Biochemist: This site poses a mixed chemical problem. Greasy and aromatic side chains lie close to acidic and basic ones, so a binder has to bury oily surface without leaving charges unpaired. The target is a DUF1643 domain-containing protein from Flavobacteriaceae, and the binder is a nanobody. Here are the two starting sequences, each numbered straight along its chain rather than by an antibody scheme.

Target: MKNQLICLPENDQHKRFILAKKGKKNLLVIGLNPSTANEKALDSTSKNINQIALNNGFDGWLLVNLYPQRSSKPVDLDITEDKTLFWQNIHWIKHILDRDQFQIHEAWLCWGDGVDTMGRYYLKQAAGYLYRELKDFKFSYNVIGTTRSGNPCHPSPQSVNCHIGPVDKVKFEKFDFQNYVKSVKLEPEIKLNGLEFK

Starting nanobody: QVQLQESGGGLVQAGGSLRLSCAASGSGLSDYAMGWYRQAPGKEREFVATISSGGRTDYADSVKGRFTISRDNAKNTVYLQMNSLKPEDTAVYYCAVGAFFGDRDPKYVDYWGQGTQVTVSS

Structural biologist: One caution first: the structures are predicted, and the binding verdicts come from scoring their interfaces, not from any measurement. In the starting model, the binder's first loop places Asp31 by the target's Lys15, and Tyr32 against Trp92 and Leu195. The second loop gathers around the target's Glu10. In the third, Phe100 sits among Ile6, Ile96 and Phe102, while Asp110 pairs with Arg99 and hydrogen-bonds to His95.

Biochemist: Take the second and third loops together: Ser53Thr/Tyr108Phe. Ser53's side chain hydrogen-bonds to the backbone of the target's Glu10, and Tyr108 rests on Gln101. What does the pair do?

Structural biologist: The candidate ranks lower than the starting design, which stays the working design. Neither new side chain is placed confidently, so their contacts can't be read. Nor can the loss be assigned to one mutation, since both changed at once.

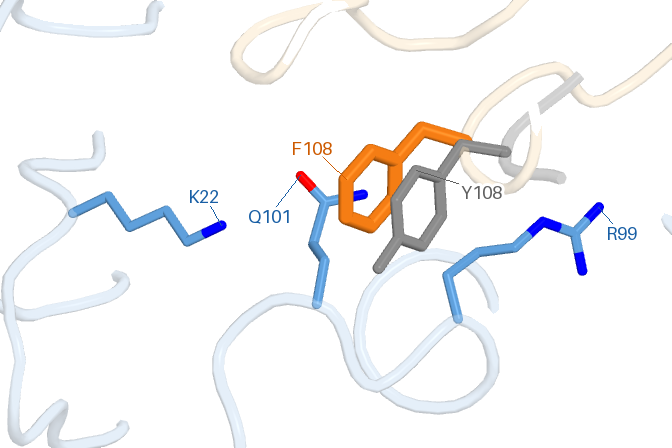
Close-up of Tyr108Phe, with the old side chain gray, the new one orange and the target's Lys22, Arg99 and Gln101 blue. Only one of the repeated predictions is pictured each time, with dashes for its possible hydrogen bonds; the discussion ignores those that don't recur across predictions.

Biochemist: Next, Asp110Tyr in the third loop. Asp110 has a salt bridge with the target's Arg99 and a hydrogen bond to His95. Can an aromatic ring stand in for that acid?

Structural biologist: Predicted affinity falls, and the working design is unchanged. Tyr110's position is uncertain in the model. A likely reason is charge: tyrosine is neutral here and can't replace the acid's pairing with Arg99.

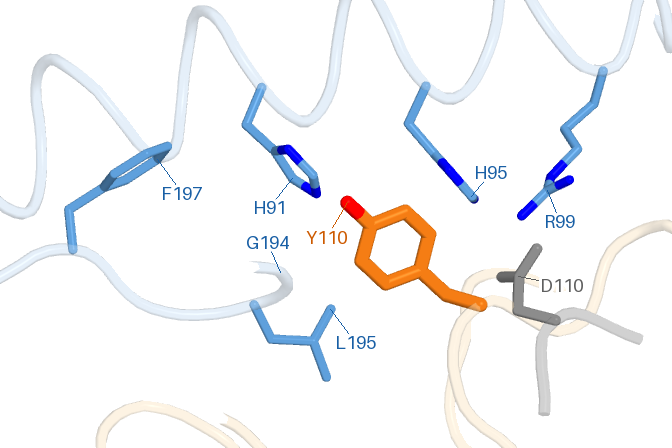
Close-up of Asp110Tyr, with the target's His91, His95, Arg99, Gly194, Leu195 and Phe197.

Biochemist: Leu29Met, then, in the first loop. Leu29 has no lasting contact with the target, so is anything at stake?

Structural biologist: Very little, it seems. The candidate scores level with the working design and isn't carried forward. Met29 also finds no lasting contact. Elsewhere, the binder's Asp103 gains a salt bridge with the target's Lys22, while the backbones of Lys107 and Val109 lose their hydrogen bonds to Arg99. Swapping one oily side chain for another of similar size fits a neutral result.

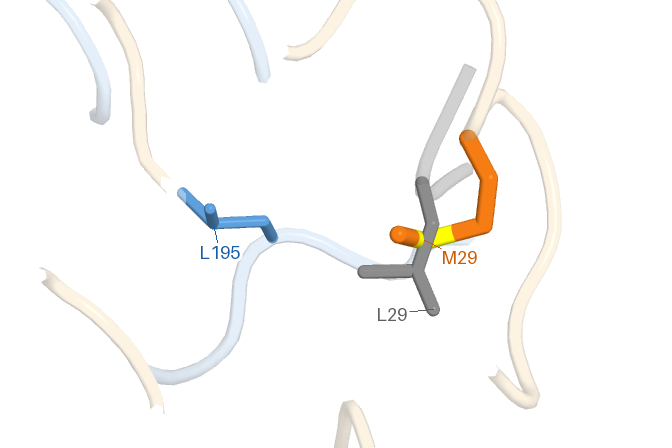
Close-up of Leu29Met, with the target's Leu195.

Biochemist: Now Ser53Thr by itself, on the same working design. Ser53 still hydrogen-bonds to the backbone of Glu10, and threonine keeps the hydroxyl. Does it keep the binding?

Structural biologist: Not according to the prediction: the candidate ranks lower, and Ser53 stays. Thr53 has no reliable placement, so the contacts don't explain why. The result does show that threonine here is enough to cause a predicted loss, which leaves Phe108's share in the earlier pair unknown.

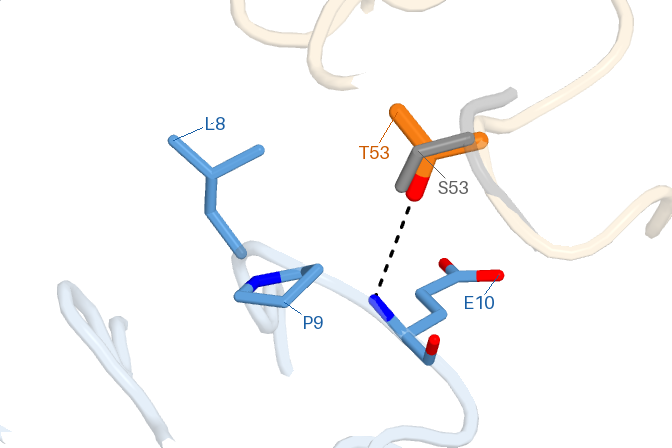
Close-up of Ser53Thr, with the target's Leu8, Pro9 and Glu10.

Biochemist: Asp31Met replaces a charge with an oily side chain. Asp31 has a salt bridge with the target's Lys15. Which matters more at this spot?

Structural biologist: The candidate is predicted to bind far more tightly, and it becomes the working design. Met31 lies against the target's Leu8, Pro9, Phe17 and Trp92. The likely reason is that a flexible, nonpolar side chain suits these mostly oily neighbors better than a charged one. There is some reshuffling: Asp103 now pairs with Lys22, while Ser53 loses its hydrogen bond to Glu10's backbone and Ala99 its contact with Trp92.

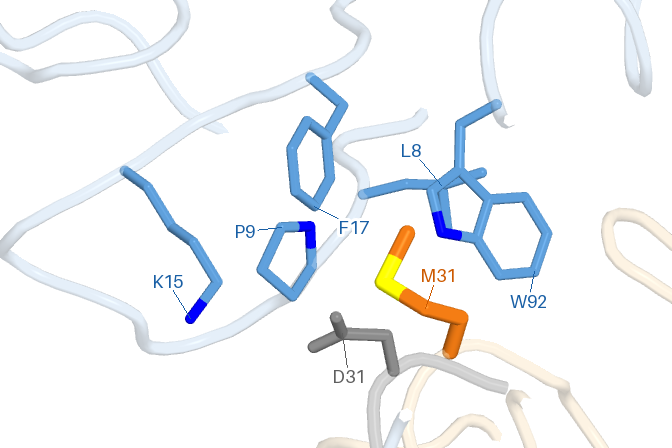
Close-up of Asp31Met, with the target's Leu8, Pro9, Lys15, Phe17 and Trp92.

Biochemist: With Met31 in place, consider Gly54His in the second loop. Gly54 has no side chain, but its backbone hydrogen-bonds to the target's Glu10. Might histidine add something?

Structural biologist: The candidate scores far below the working design, which is kept. His54 isn't confidently placed, so its contacts say little. One possible reason is size, as glycine may be filling a spot with little room for a side chain.

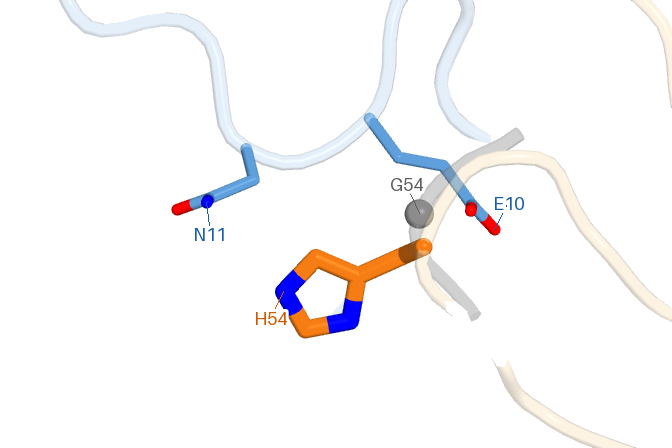
Close-up of Gly54His, with the target's Glu10 and Asn11.

Biochemist: Then a smaller polar group at the same position: Gly54Asn, replacing the same glycine and its backbone hydrogen bond to Glu10.

Structural biologist: Predicted affinity falls again, though less steeply, and Gly54 remains. Asn54 keeps the backbone hydrogen bond and also touches Glu10 with its side chain. Extra contact therefore doesn't bring a predicted gain, which is again consistent with a preference for no side chain.

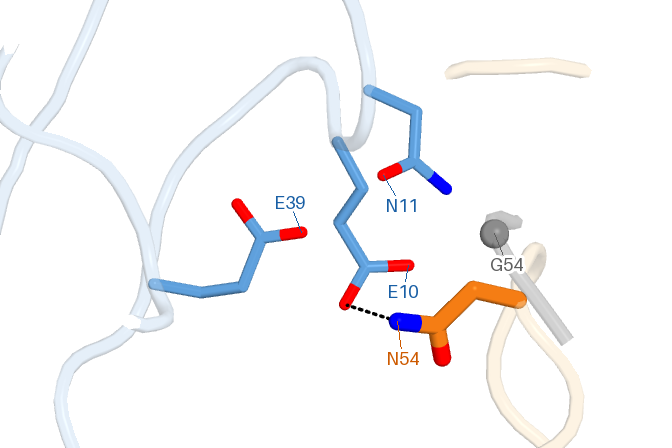
Close-up of Gly54Asn, with the target's Glu10, Asn11 and Glu39.

Biochemist: Asp103Ser, in the third loop. In the working design, Asp103 forms a salt bridge with the target's Lys22. Is a small polar side chain enough?

Structural biologist: The candidate is predicted to bind more weakly, so Asp103 stays. Ser103 makes only slight contact with the target's Gln101. Serine has no charge to offer Lys22, which probably accounts for at least part of the loss.

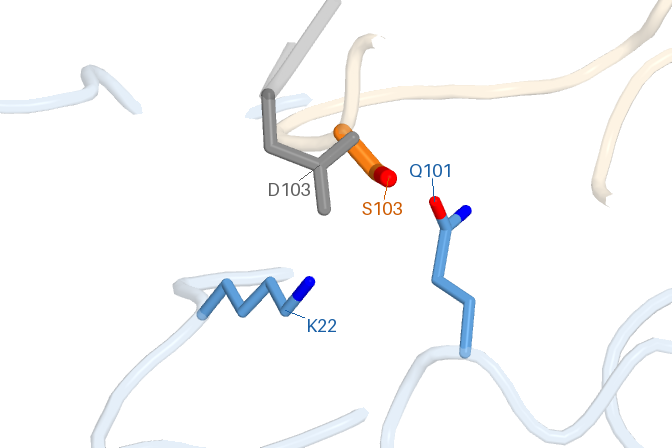
Close-up of Asp103Ser, with the target's Lys22 and Gln101.

Biochemist: Here is another pair: Ser53Trp/Phe101Pro. In the working design Ser53 only grazes Glu10, and Phe101 has no lasting contact with the target.

Structural biologist: This candidate ranks higher and becomes the working design. Trp53's backbone now hydrogen-bonds to Glu10, Pro101 lightly touches Ile6, and Tyr108's backbone gains a hydrogen bond to Arg99. The large aromatic side chain may help cover the surface near Glu10, but the mutations arrived together, so neither can claim the gain.

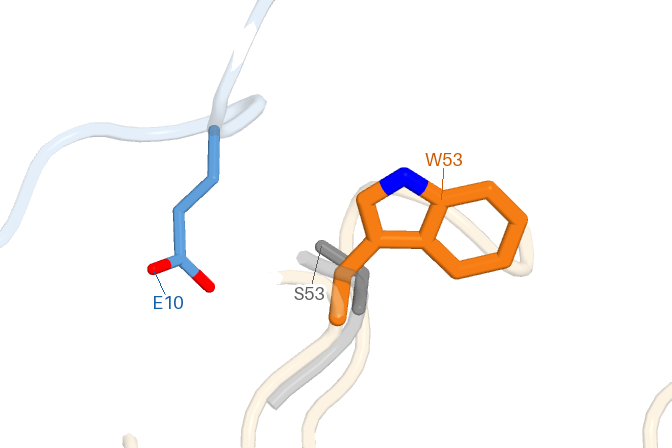
Close-up of Ser53Trp, with the target's Glu10.

Biochemist: Back to the first loop with Tyr32Glu. Tyr32 rests against the target's Trp92. What if an acid takes its place?

Structural biologist: The candidate scores below the working design, and Tyr32 is retained. Glu32 has only a faint contact with Trp92, and the backbones of Lys107 and Val109 lose their hydrogen bonds to Arg99. A charged side chain is probably a poor substitute for an aromatic ring against tryptophan.

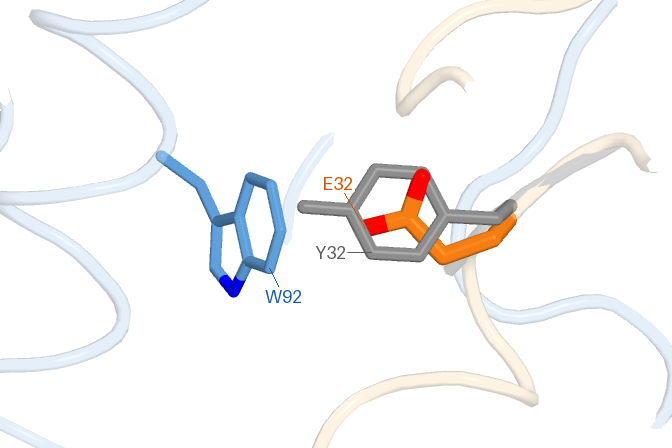
Close-up of Tyr32Glu, with the target's Trp92.

Biochemist: Gly54Glu/Val109His changes two loops at once. Gly54 and Val109 both work through their backbones, hydrogen-bonding to the target's Glu10 and Arg99 respectively.

Structural biologist: There is a large predicted loss, and neither mutation is kept. Glu54 holds the backbone hydrogen bond and reaches Glu10 and Asn11, but His109 has no lasting contact. Asp103 does gain a hydrogen bond to Gln101. Placing one acid beside another is a plausible cost, though the pair can't tell us how much each mutation contributes.

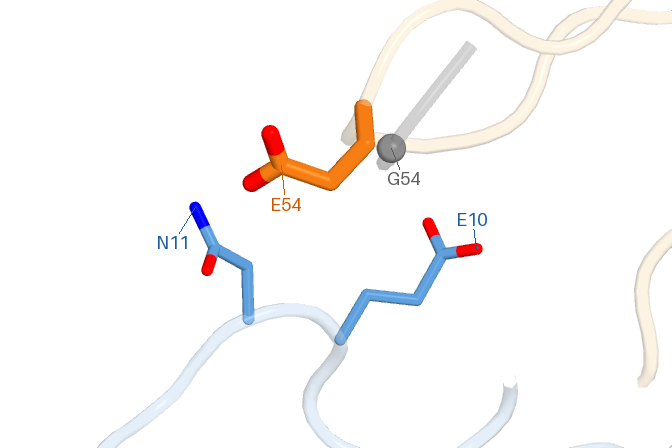
Close-up of Gly54Glu, with the target's Glu10 and Asn11.

Biochemist: Asp110Glu keeps the acid and lengthens it. Asp110 still hydrogen-bonds to His95 and pairs with Arg99. Does the extra length matter?

Structural biologist: Predicted affinity rises, and Glu110 enters the working design. It keeps the hydrogen bond to His95 and lies against both His95 and Arg99, although the model no longer shows a salt bridge with Arg99. The likely benefit is longer reach with the negative charge preserved, whereas tyrosine at this position gave that charge up.

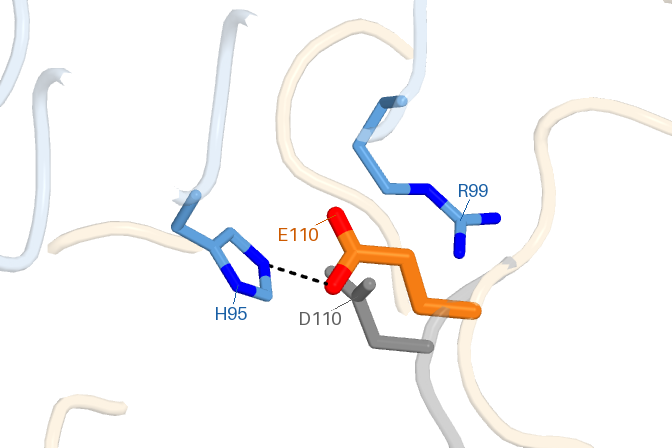
Close-up of Asp110Glu, with the target's His95 and Arg99.

Biochemist: Consider an oily side chain at the glycine: Gly54Leu. Gly54's backbone is still hydrogen-bonded to Glu10.

Structural biologist: The candidate ranks far lower, and the working design keeps its glycine. Leu54 retains the backbone hydrogen bond and touches Glu10 and Asn11, and Arg56 even gains a salt bridge with Glu10. The listed contacts look richer, so they don't explain the loss. A limit on side-chain size remains a reasonable guess.

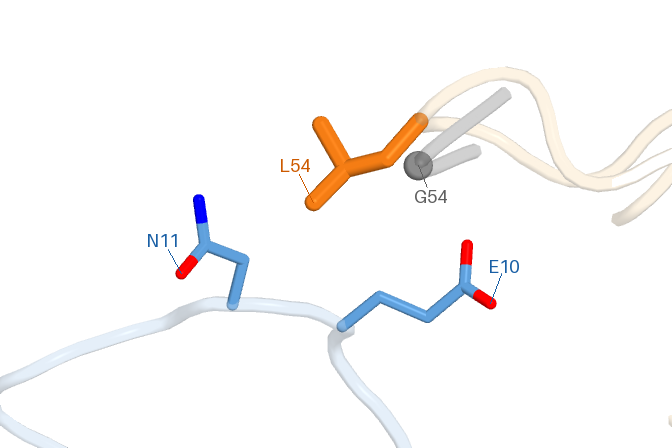
Close-up of Gly54Leu, with the target's Glu10 and Asn11.

Biochemist: Gly98Ser sits at the start of the third loop, where Gly98 has no lasting contact with the target. Can a residue out there matter?

Structural biologist: It is predicted to: the candidate scores above the working design and replaces it. Yet Ser98 makes no lasting contact either, so the interface offers no explanation. An effect on the loop itself is possible, but nothing here shows one.

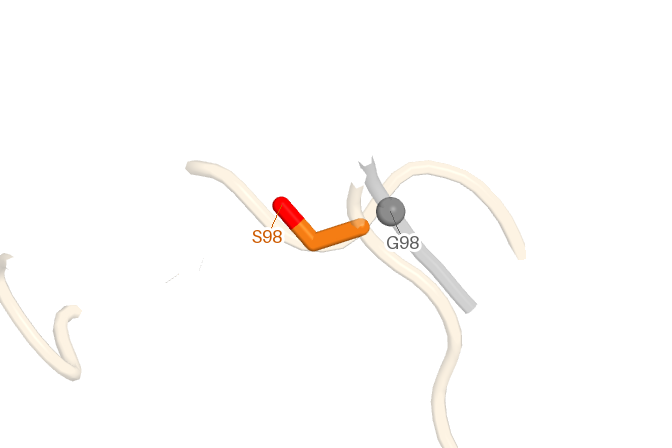
Close-up of Gly98Ser, where no target residue is close enough to be drawn.

Biochemist: Now Ser52Ala/Gly102Val. Ser52 hydrogen-bonds to the target's Glu10, and Gly102 just brushes Met1.

Structural biologist: The candidate is predicted to bind much more weakly, and both original residues stay. Val102 does settle against Ile6 and Lys22, but Ala52 only skims Glu10, and Trp53 loses its contacts there. Alanine lacks the hydroxyl needed for a side-chain hydrogen bond, which may contribute. The two mutations remain unseparated.

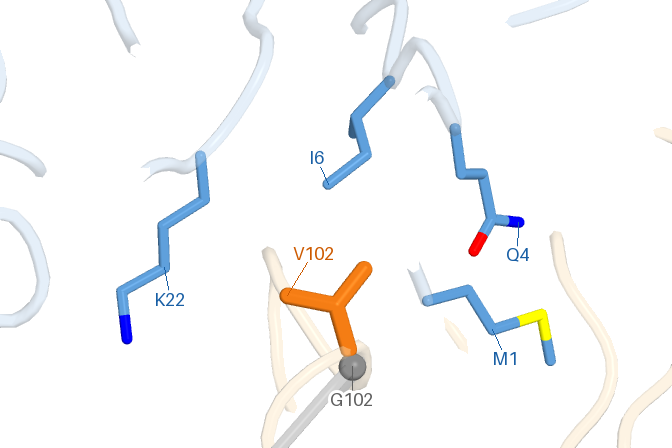
Close-up of Gly102Val, with the target's Met1, Gln4, Ile6 and Lys22.

Biochemist: What about Gly28Val/Tyr32Trp? Gly28 lightly touches Trp92, Phe197 and Lys198, while Tyr32 rests on Trp92.

Structural biologist: It ranks far below the working design, which is left as it was. Trp32 covers Trp92 and Leu195, Lys107's backbone regains a hydrogen bond to Arg99, and Glu110 gains a salt bridge with the same residue. Against that, Val28 has no lasting contact and Phe100's backbone loses its hydrogen bond to Gln101. These contacts don't clearly account for so large a drop, and the pair hides which mutation matters more.

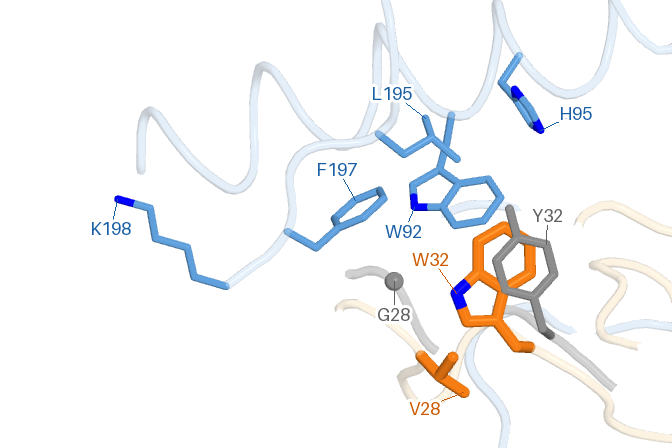
Close-up of Tyr32Trp and Gly28Val, with the target's Trp92, His95, Leu195, Phe197 and Lys198.

Biochemist: So which design stands as the overall best?

Structural biologist: The one carrying Asp31Met, Ser53Trp, Phe101Pro, Asp110Glu and Gly98Ser. It ranks far above the starting design, and its interface is predicted with confidence.

Final nanobody: QVQLQESGGGLVQAGGSLRLSCAASGSGLSMYAMGWYRQAPGKEREFVATISWGGRTDYADSVKGRFTISRDNAKNTVYLQMNSLKPEDTAVYYCAVSAFPGDRDPKYVEYWGQGTQVTVSS

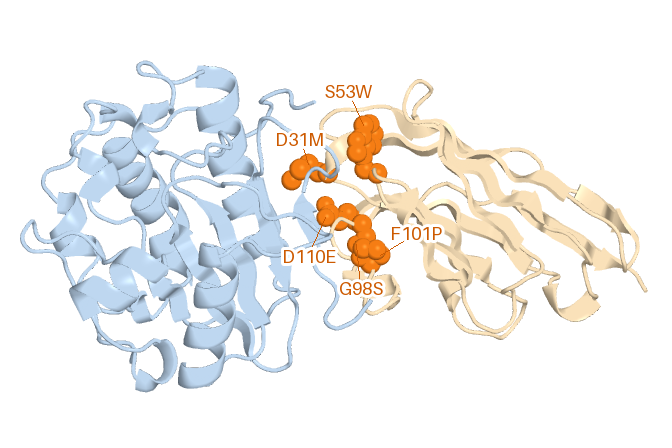
The whole final complex, with the target pale blue, the binder pale orange, and the side chains that differ from the start shown as orange spheres.

Biochemist: What, then, does this target want from a binder?

Structural biologist: The predictions favor oily contact flanked by well-placed charges. At 31, they favor methionine over aspartate, against Leu8, Pro9, Phe17 and Trp92. At 32, tyrosine suits Trp92 and glutamate doesn't; tryptophan was tried only alongside Val28, so its own effect is open. Phe100 fills the pocket lined by Ile6, Leu8, Ala20, Ile96 and Phe102, though no replacement was tested.

Biochemist: And the charged and polar positions?

Structural biologist: Position 110 favors an acid near His95 and Arg99, with glutamate ahead of aspartate and tyrosine behind both. Asp103 is worth keeping opposite Lys22. Near Glu10, glycine at 54 is the steadiest lesson: histidine, asparagine and leucine each lower the ranking alone, and glutamate does so in a pair. At 53, threonine is best avoided, while tryptophan looks promising but came with Pro101. Keeping Ser52 and Val109 is sensible, though their replacements were tested only in pairs. Ser98 is favored for reasons the contacts don't reveal. Above all, more contacts don't guarantee a better prediction, and whether any of these designs truly binds is still unknown.